A tyrosine on one of the target's strands offered a binder both an aromatic ring to lean on and a hydroxyl for hydrogen bonding. The target was a pyridoxamine 5'-phosphate oxidase family protein from Pseudomonadota, and the binder a 94-residue miniprotein. Every structure and binding outcome here came from computer prediction, and none was measured in the laboratory.

The target sequence: MSQVESVQEVLQRLLASQRYAVLATDSAGQPYASLMAFVISDDLRQLTLMTERSTHKYANLRSNPRVALFIDNRENVGADTRDAVAVTALGEAEEVAGEEEVRLRSGYLSRHPYLESFAGSASCAVVRVRLSSYVVVRRFEEVLEWRPGD

The starting binder: GKEERLRELLEALEEARDNKDPKAMKKAVEEIIEEVAGFGDPEVQWIRLGVIMIQNDVDDVKGLENVPQPFLEYYYKLAKELLEEAIEIAKANS

Predicted complex (target, then binder):
Amino acid sequence: MSQVESVQEVLQRLLASQRYAVLATDSAGQPYASLMAFVISDDLRQLTLMTERSTHKYANLRSNPRVALFIDNRENVGADTRDAVAVTALGEAEEVAGEEEVRLRSGYLSRHPYLESFAGSASCAVVRVRLSSYVVVRRFEEVLEWRPGD
Amino acid sequence: GKEERLRELLEALEEARDNKDPKAMKKAVEEIIEEVAGFGDPEVQWIRLGVIMIQNDVDDVKGLENVPQPFLEYYYKLAKELLEEAIEIAKANS
């Protein structure tokens, strides 16, 4: 029986163990990076973020919906060359409203109950990222790509 | 000890909130983030990362005087939640 883990299994394990990602947005041609708590869908096709509307990252994603997310499990130790997994996910961000907003906000709170005050604030937007590709790097040089549409 | 220091930070946070003083609140939250950095409890560190995320948003707006009041309120509440969790752990370890 093979012990080789599929790309989807690697992604599911990494994303289940991590609660925060780096969000990259476009600030009029200048890349901008932000720390974000996230929720990934079971099928890995979409990701939920929440952000204060008065921030530059919110303005950025409103002007250009193309975003990247970086998630890893490194501990900045020597074992990272063997054990660390990093993923870049590409997608398009869209603020959601109505019943979808309620549903996604609820899932966000379930994942991050400690963020209730933030997630319950009317000043915060619920943002859905539809993911188009993942690139996974592990074991220092192994590079795997997965497109959720497959 | 650690518990007393954390309770001093809670008093500073409460005073900053009561005085509607964003600069004092930011200072208190920065000290809270640093004071709990060494805690091994994963829940504390997940809350701490959430507070850091919000702190970065405070730094991202056009100055503290322009931070909306709902924003200051959840900033305060998350920092208070972090402190309350940390105080309970410090009590259990003393």
């Amino acid at each position: 029986m093979s012990q080789v883990e599929s790309v989807q299994e690697v992604l599911q394990r990494l994303l289940a163990s991590q609660r925060y990602a780096v969000l990259a947005t476009d600030s009029a041609g200048q890349p901008y990076a932000s720390l974000m708590a996230f929720v990934i869908s079971d099928d890995l096709r979409q990701l939920t973020l929440m952000t204060e509307r008065s921030t530059h990252k919110y303005a950025n994603l409103r002007s250009n919906p193309r975003v990247a997310l970086f998630i890893d499990n490194r501990e900045n130790v020597g074992a990272d060359t063997r054990d660390a997994v990093a993923v870049t996910a590409l997608g398009e961000a869209e603020e959601v409203a109505g019943e979808e907003e309620v549903r996604l906000r609820s899932g966000y709170l379930s994942r991050h109950p400690y963020l209730e005050s933030f997630a319950g604030s009317a000043s915060c937007a619920v943002v859905r990222v539809r993911l188009s590709s993942y690139v996974v790097v592990r074991r220092f040089e192994e590079v795997l790509e997965w497109r959720p549409g497959d | 000890g650690k518990e007393e220091r954390l309770r001093e930070l809670l008093e500073a946070l409460e005073e900053a909130r009561d005085n509607k003083d964003p600069k004092a609140m930011k200072k208190a939250v920065e000290e809270i983030i640093e004071e709990v950095a060494g805690f091994g409890d994963p829940e504390v560190q997940w809350i701490r990362l959430g507070v850091i995320m919000i702190q970065n948003d405070v730094d991202d707006v056009k100055g503290l005087e322009n931070v909306p009041q709902p924003f200051l309120e959840y900033y305060y509440k998350l920092a208070k939640e972090l402190l309350e969790e940390a105080i309970e752990i410090a009590k259990a370890n003393s």

That tyrosine was the target's Y20, and the binder's third helix lay against it, with hydrogen bonds from the backbone at W46 and G50. Further along, the binder's M53 sat among the target's L35, M36, A37, L115 and F118, while its D57 and D60 met the polar stretch from T55 to K57. The fourth helix rested on the target's E52 and on residues between Y114 and C124. All substitutions were in the binder, each set made on the best design so far.

The first design was L49→F + D60→N. L49 had rested on the target's Y20, and D60 had hydrogen-bonded to Y32 and H56. Predicted affinity decreased sharply, and no reliable pose emerged. The larger ring may have crowded Y20, or the neutral amide may have been a weaker partner than the carboxylate.

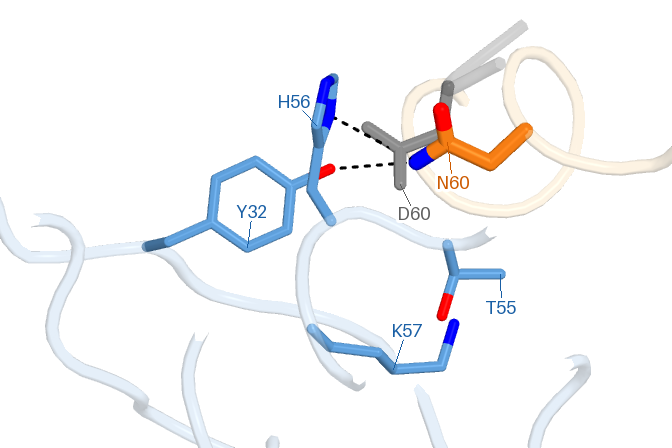
D60→N is shown beside the target's Y32, T55, H56 and K57, with the old side chain gray, the new one orange and target residues blue. Here and below, any dashes link polar atoms that lie close in one sampled model; only those that persist from model to model count as bonds in the text.

Next came D57→V + Y74→F. D57 had formed a salt bridge with the target's K57, while Y74 had hydrogen-bonded to E52 and nestled against S117, F118, S121 and C124. This was a much poorer predicted binder, with an uncertain placement. Both substitutions removed a polar group that had a partner, so either could have been responsible.

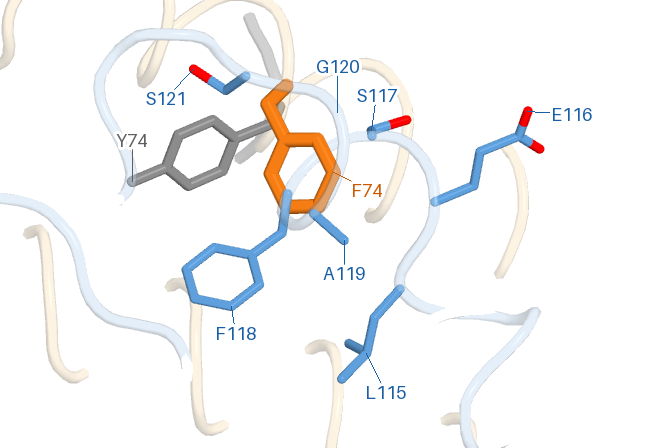
Y74→F, laid onto the earlier pose, is shown near the target's S117, F118 and S121.

F71→M + L78→A changed fourth-helix residues that had touched the target's E52 and L115, respectively. The design ranked higher and became the best so far. M71 still met E52, while A78 made no lasting contact. Elsewhere, the binder's E43 gained a salt bridge to R19, and its W46 settled against Y20. Slimmer side chains perhaps let the helices seat better, though neither substitution was tested alone.

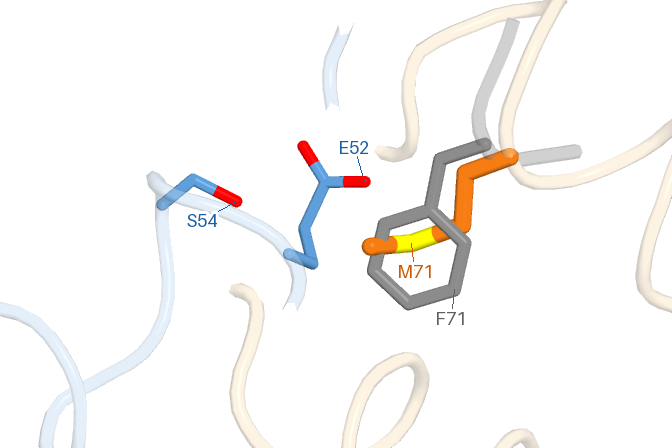
F71→M is shown with the target's E52 and S54.

E43→L + N56→L replaced that new partner of the target's R19, along with an asparagine that had only grazed L35. Predicted affinity fell steeply, and the binder found no convincing position. Leucine could not pair with arginine's charge, a plausible cost, but the second leucine may also have contributed.

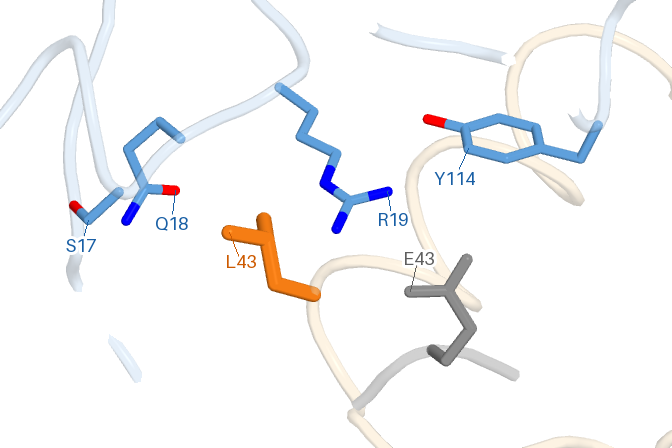
E43→L, placed on the earlier pose, appears near the target's Q18, R19 and Y114.

In I47→Y + M71→K, the isoleucine had lain against the target's Y114 and the methionine against E52. The result ranked far lower. Y47 still touched Y114, and K71 even formed a salt bridge with E52, but the binder lost its E43–R19 bridge and the packing of W46 on Y20 and Y74 on C124. The new charge pair apparently did not make up for disturbances elsewhere.

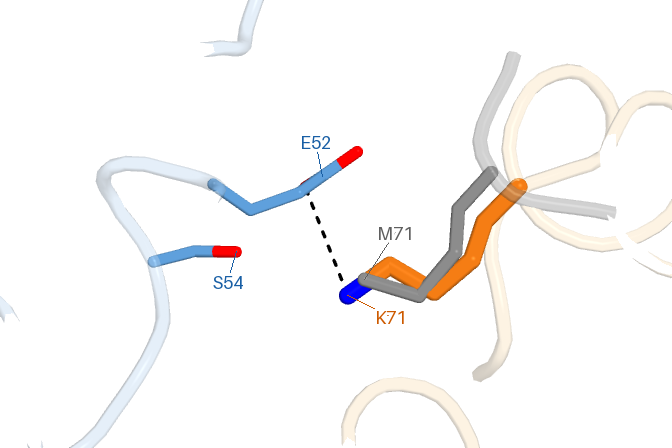
M71→K is drawn beside the target's E52 and S54.

I54→L + K77→L altered the binder's contacts with the target's F118 and S117, respectively. A much poorer predicted binder resulted, without a trustworthy pose. Leucine's different branching may have fitted F118 badly, or a purely hydrophobic side chain may have been a poor neighbor for the serine.

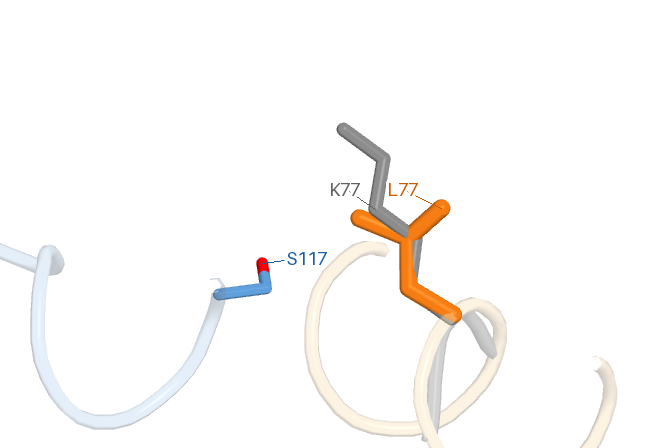
K77→L is overlaid on the earlier pose next to the target's S117.

Then came E43→D + D60→N. E43 had paired with the target's R19, and D60 had touched T55 and hydrogen-bonded to H56. Predicted affinity decreased greatly, leaving the pose unresolved. The shorter acid may have struggled to reach R19. Asparagine at 60 had now appeared in two large declines, which cast suspicion on it without isolating it.

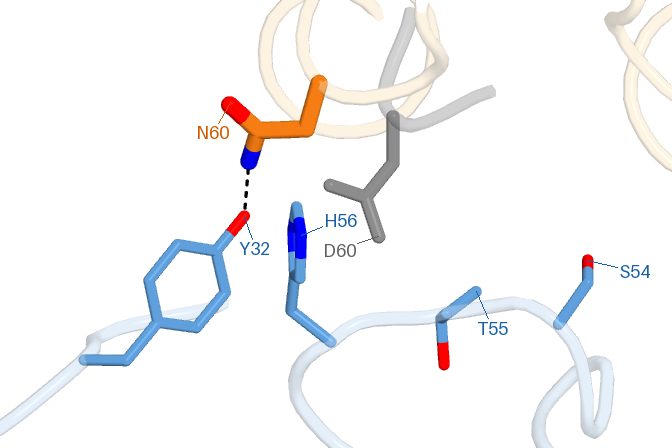
D60→N appears with the target's Y32, S54, T55 and H56.

I47→F + P70→L replaced a residue resting on the target's Y114 and one that had merely brushed S121. The ranking was essentially unchanged, and neither was kept. F47 stayed on Y114, L70 reached S123, and the backbone of the binder's Y74 bonded to S117, while its E81 lost touch with Y114. Gains and losses may have cancelled, and an aromatic ring at 47 seemed tolerable in this combination.

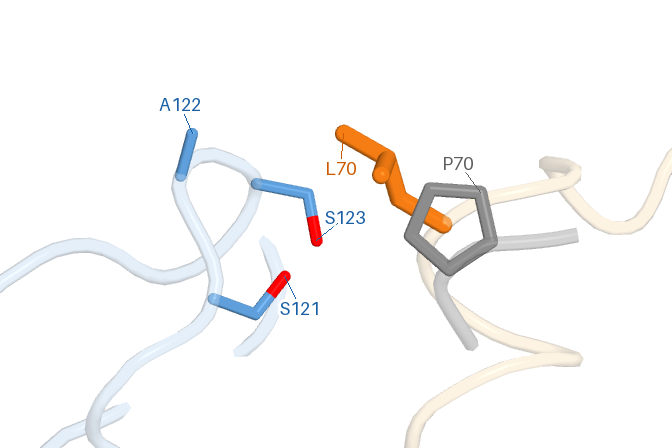
P70→L is shown alongside the target's S121, A122 and S123.

M53→L + Y74→A changed the methionine in the hydrophobic patch around the target's L35 and F118, and the tyrosine spanning E52 to C124. This design ranked lower. L53 touched Y20, L35 and L115 but no longer M36, A37 or F118, and A74 retained only S117. Although the binder's D57 picked up E52 and F118, the backbone bonds to Y20 and the bridge to R19 disappeared. The shorter side chains probably filled the site less well and let the helix shift.

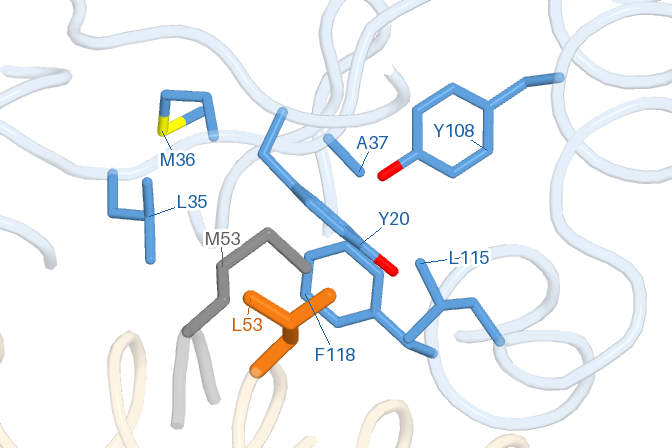
M53→L is shown among the target's Y20, L35, M36, A37, L115 and F118.

With I47→V + D60→E, the positions in play were the isoleucine on the target's Y114 and the aspartate against T55 and H56. Predicted affinity increased, making this the best design so far. V47 kept Y114. E60 held on to T55 and the H56 backbone, and hydrogen-bonded to Y32 in place of the H56 side chain. The longer acid may have sat more comfortably, though valine could have shared the credit.

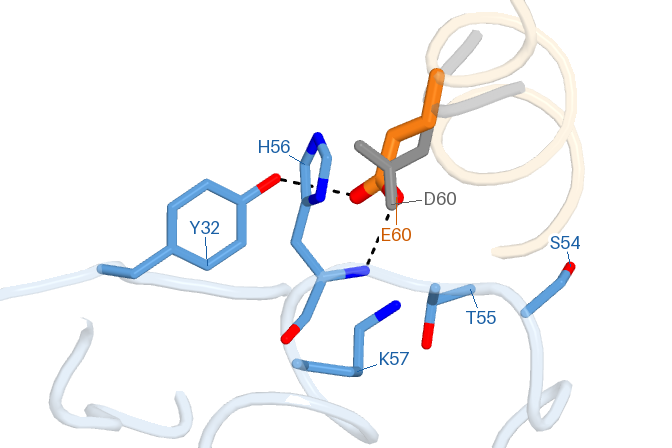
D60→E is drawn with the target's Y32, T55, H56 and K57.

E60→D + M71→F restored two starting residues, where glutamate had met the target's Y32, T55 and H56, and methionine its E52. The design ranked much lower. Both restored residues kept those partners, and the only loss was a contact between the binder's W46 and the target's Q18. The contacts did little to explain so large a drop.

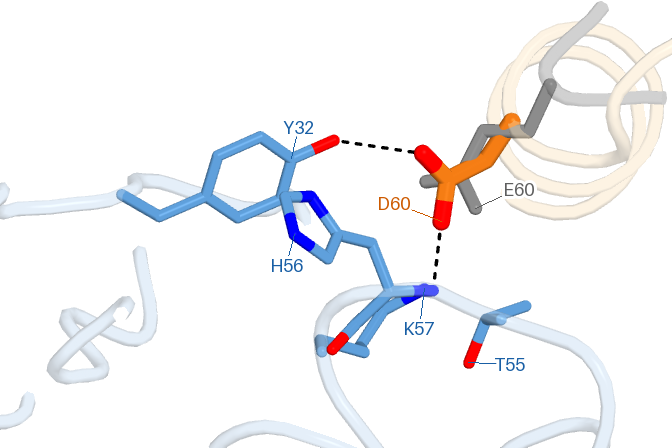
E60→D is shown near the target's Y32, T55, H56 and K57.

L49→I + K77→P replaced residues that had leaned on the target's Y20 and S117. It was a far poorer predicted binder. The pose changed, with I49 making no stable contact and P77 lying against Y114. Proline lacks the backbone hydrogen that a helix needs, so it may have distorted the fourth helix.

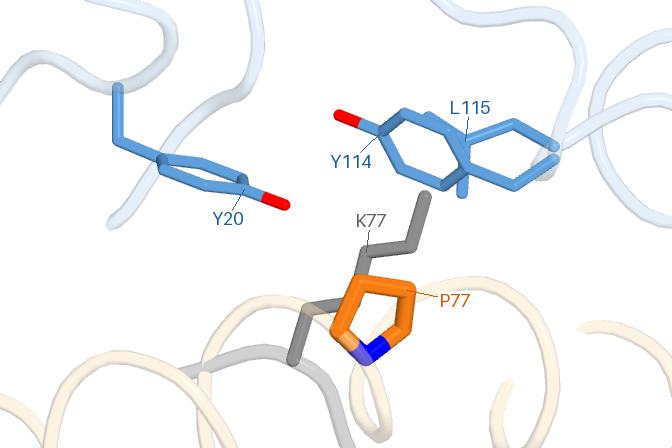
K77→P appears with the target's Y20, Y114 and L115, the old binder laid onto the new pose.

K77→R + E81→D conserved the charges of residues touching the target's S117 and Y114. Predicted affinity stayed about level, and the pair was not carried forward. R77 remained on S117, the shorter D81 only skimmed Y114, and the binder's W46 lost Q18. This suggested that neither the E81 contact nor the one with Q18 was critical.

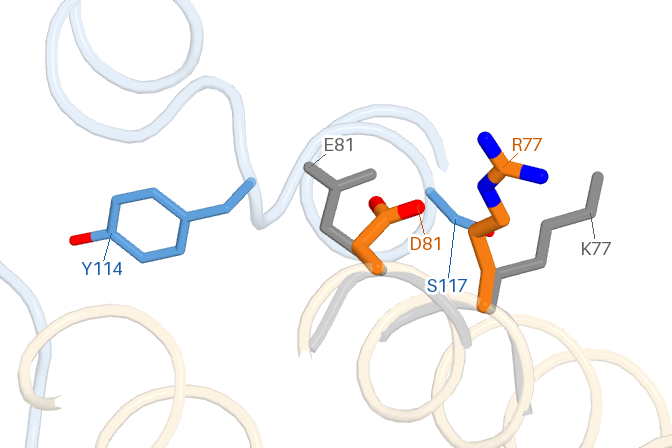
K77→R + E81→D is shown with the target's Y114 and S117.

In E60→R + Y74→L, the glutamate had bonded to the target's Y32 and H56 backbone, and the tyrosine to its E52. Predicted affinity dropped heavily, and no dependable pose was found. Arginine brought positive charge toward the target's K57, while leucine offered neither ring nor hydroxyl, and either might have unsettled the interface.

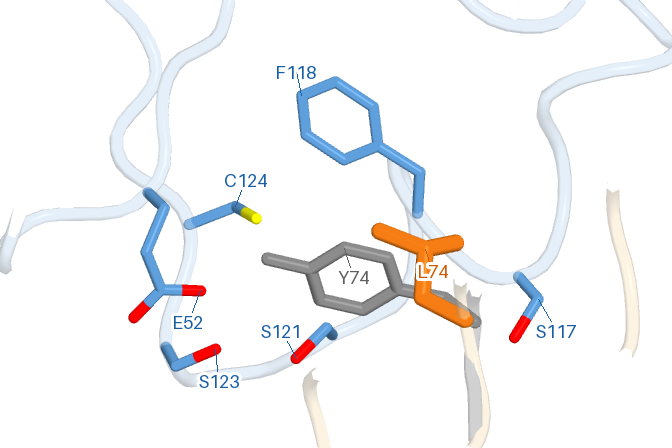
Y74→L, superimposed on the earlier pose, is shown with the target's E52, S117, F118 and C124.

W46→K + Y74→S exchanged two aromatics, the first lying over the target's Q18, R19 and Y20, the second reaching from E52 to C124. The design was a poorer predicted binder. K46 kept the backbone bond to Y20 but put like charge beside R19, whose bridge to the binder's E43 vanished. S74 hydrogen-bonded to S117 and the F118 backbone but lost E52, S121 and C124. Repulsion and reduced packing probably both mattered.

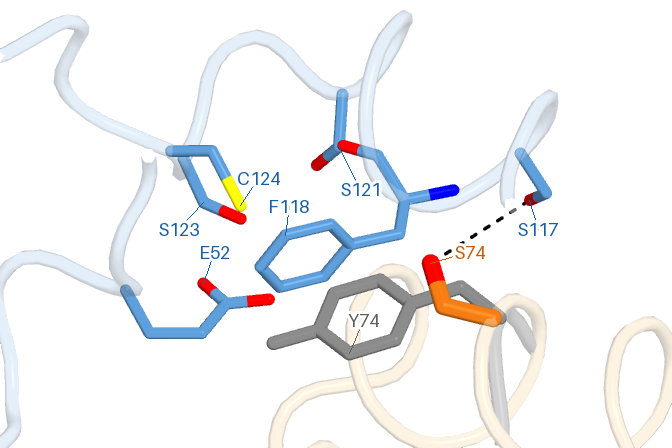
Y74→S is drawn among the target's E52, S117, F118, S121 and C124.

W46→R + E60→D changed the same tryptophan and the glutamate beside the target's Y32, T55 and H56. It ranked lower. D60 gained a salt bridge with the target's K57, and the binder's V61 touched S54. However, R46 sat close to R19 and the E43 bridge was lost, as with lysine, suggesting that positive charge was unwelcome there.

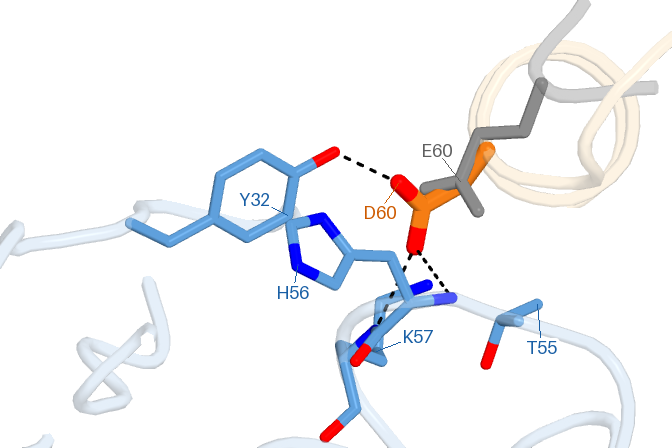
E60→D appears beside the target's Y32, T55, H56 and K57.

The best design overall therefore carried I47→V + D60→E + F71→M + L78→A. It ranked far higher than the start, with a confidently predicted interface.

Its sequence: GKEERLRELLEALEEARDNKDPKAMKKAVEEIIEEVAGFGDPEVQWVRLGVIMIQNDVDEVKGLENVPQPMLEYYYKAAKELLEEAIEIAKANS

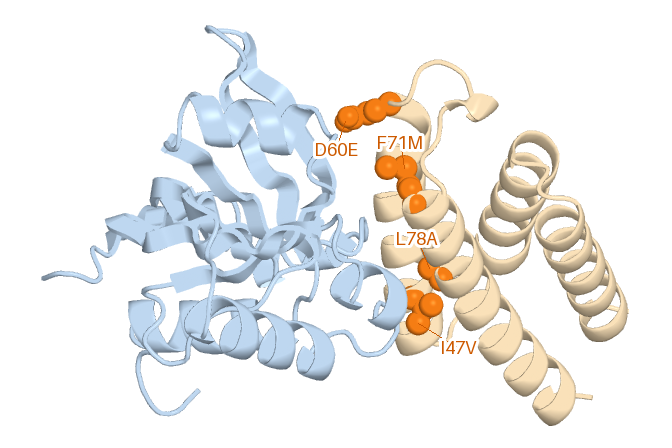
The whole final complex is shown with the target pale blue, the binder pale orange and the side chains that differ from the start as orange spheres.

The predictions favored a third helix whose backbone bonded to the target's Y20 at binder positions 46 and 50, with tryptophan at 46, leucine at 49 and glutamate at 43 to pair with R19. They favored methionine at 53 and isoleucine at 54 for the hydrophobic patch, a small valine at 47 against Y114, and acids at 57 and 60, preferably glutamate at 60, for the polar stretch. On the fourth helix they favored methionine at 71, tyrosine at 74 to combine packing with a hydrogen bond to the target's E52, lysine or arginine at 77, and alanine at 78.

They disfavored positive charge near the target's R19, loss of the acid at 60, replacement of the tyrosine at 74, and proline at 77. Because substitutions always came in pairs, each single-position preference remained an inference, and a new salt bridge was no guarantee of higher predicted affinity.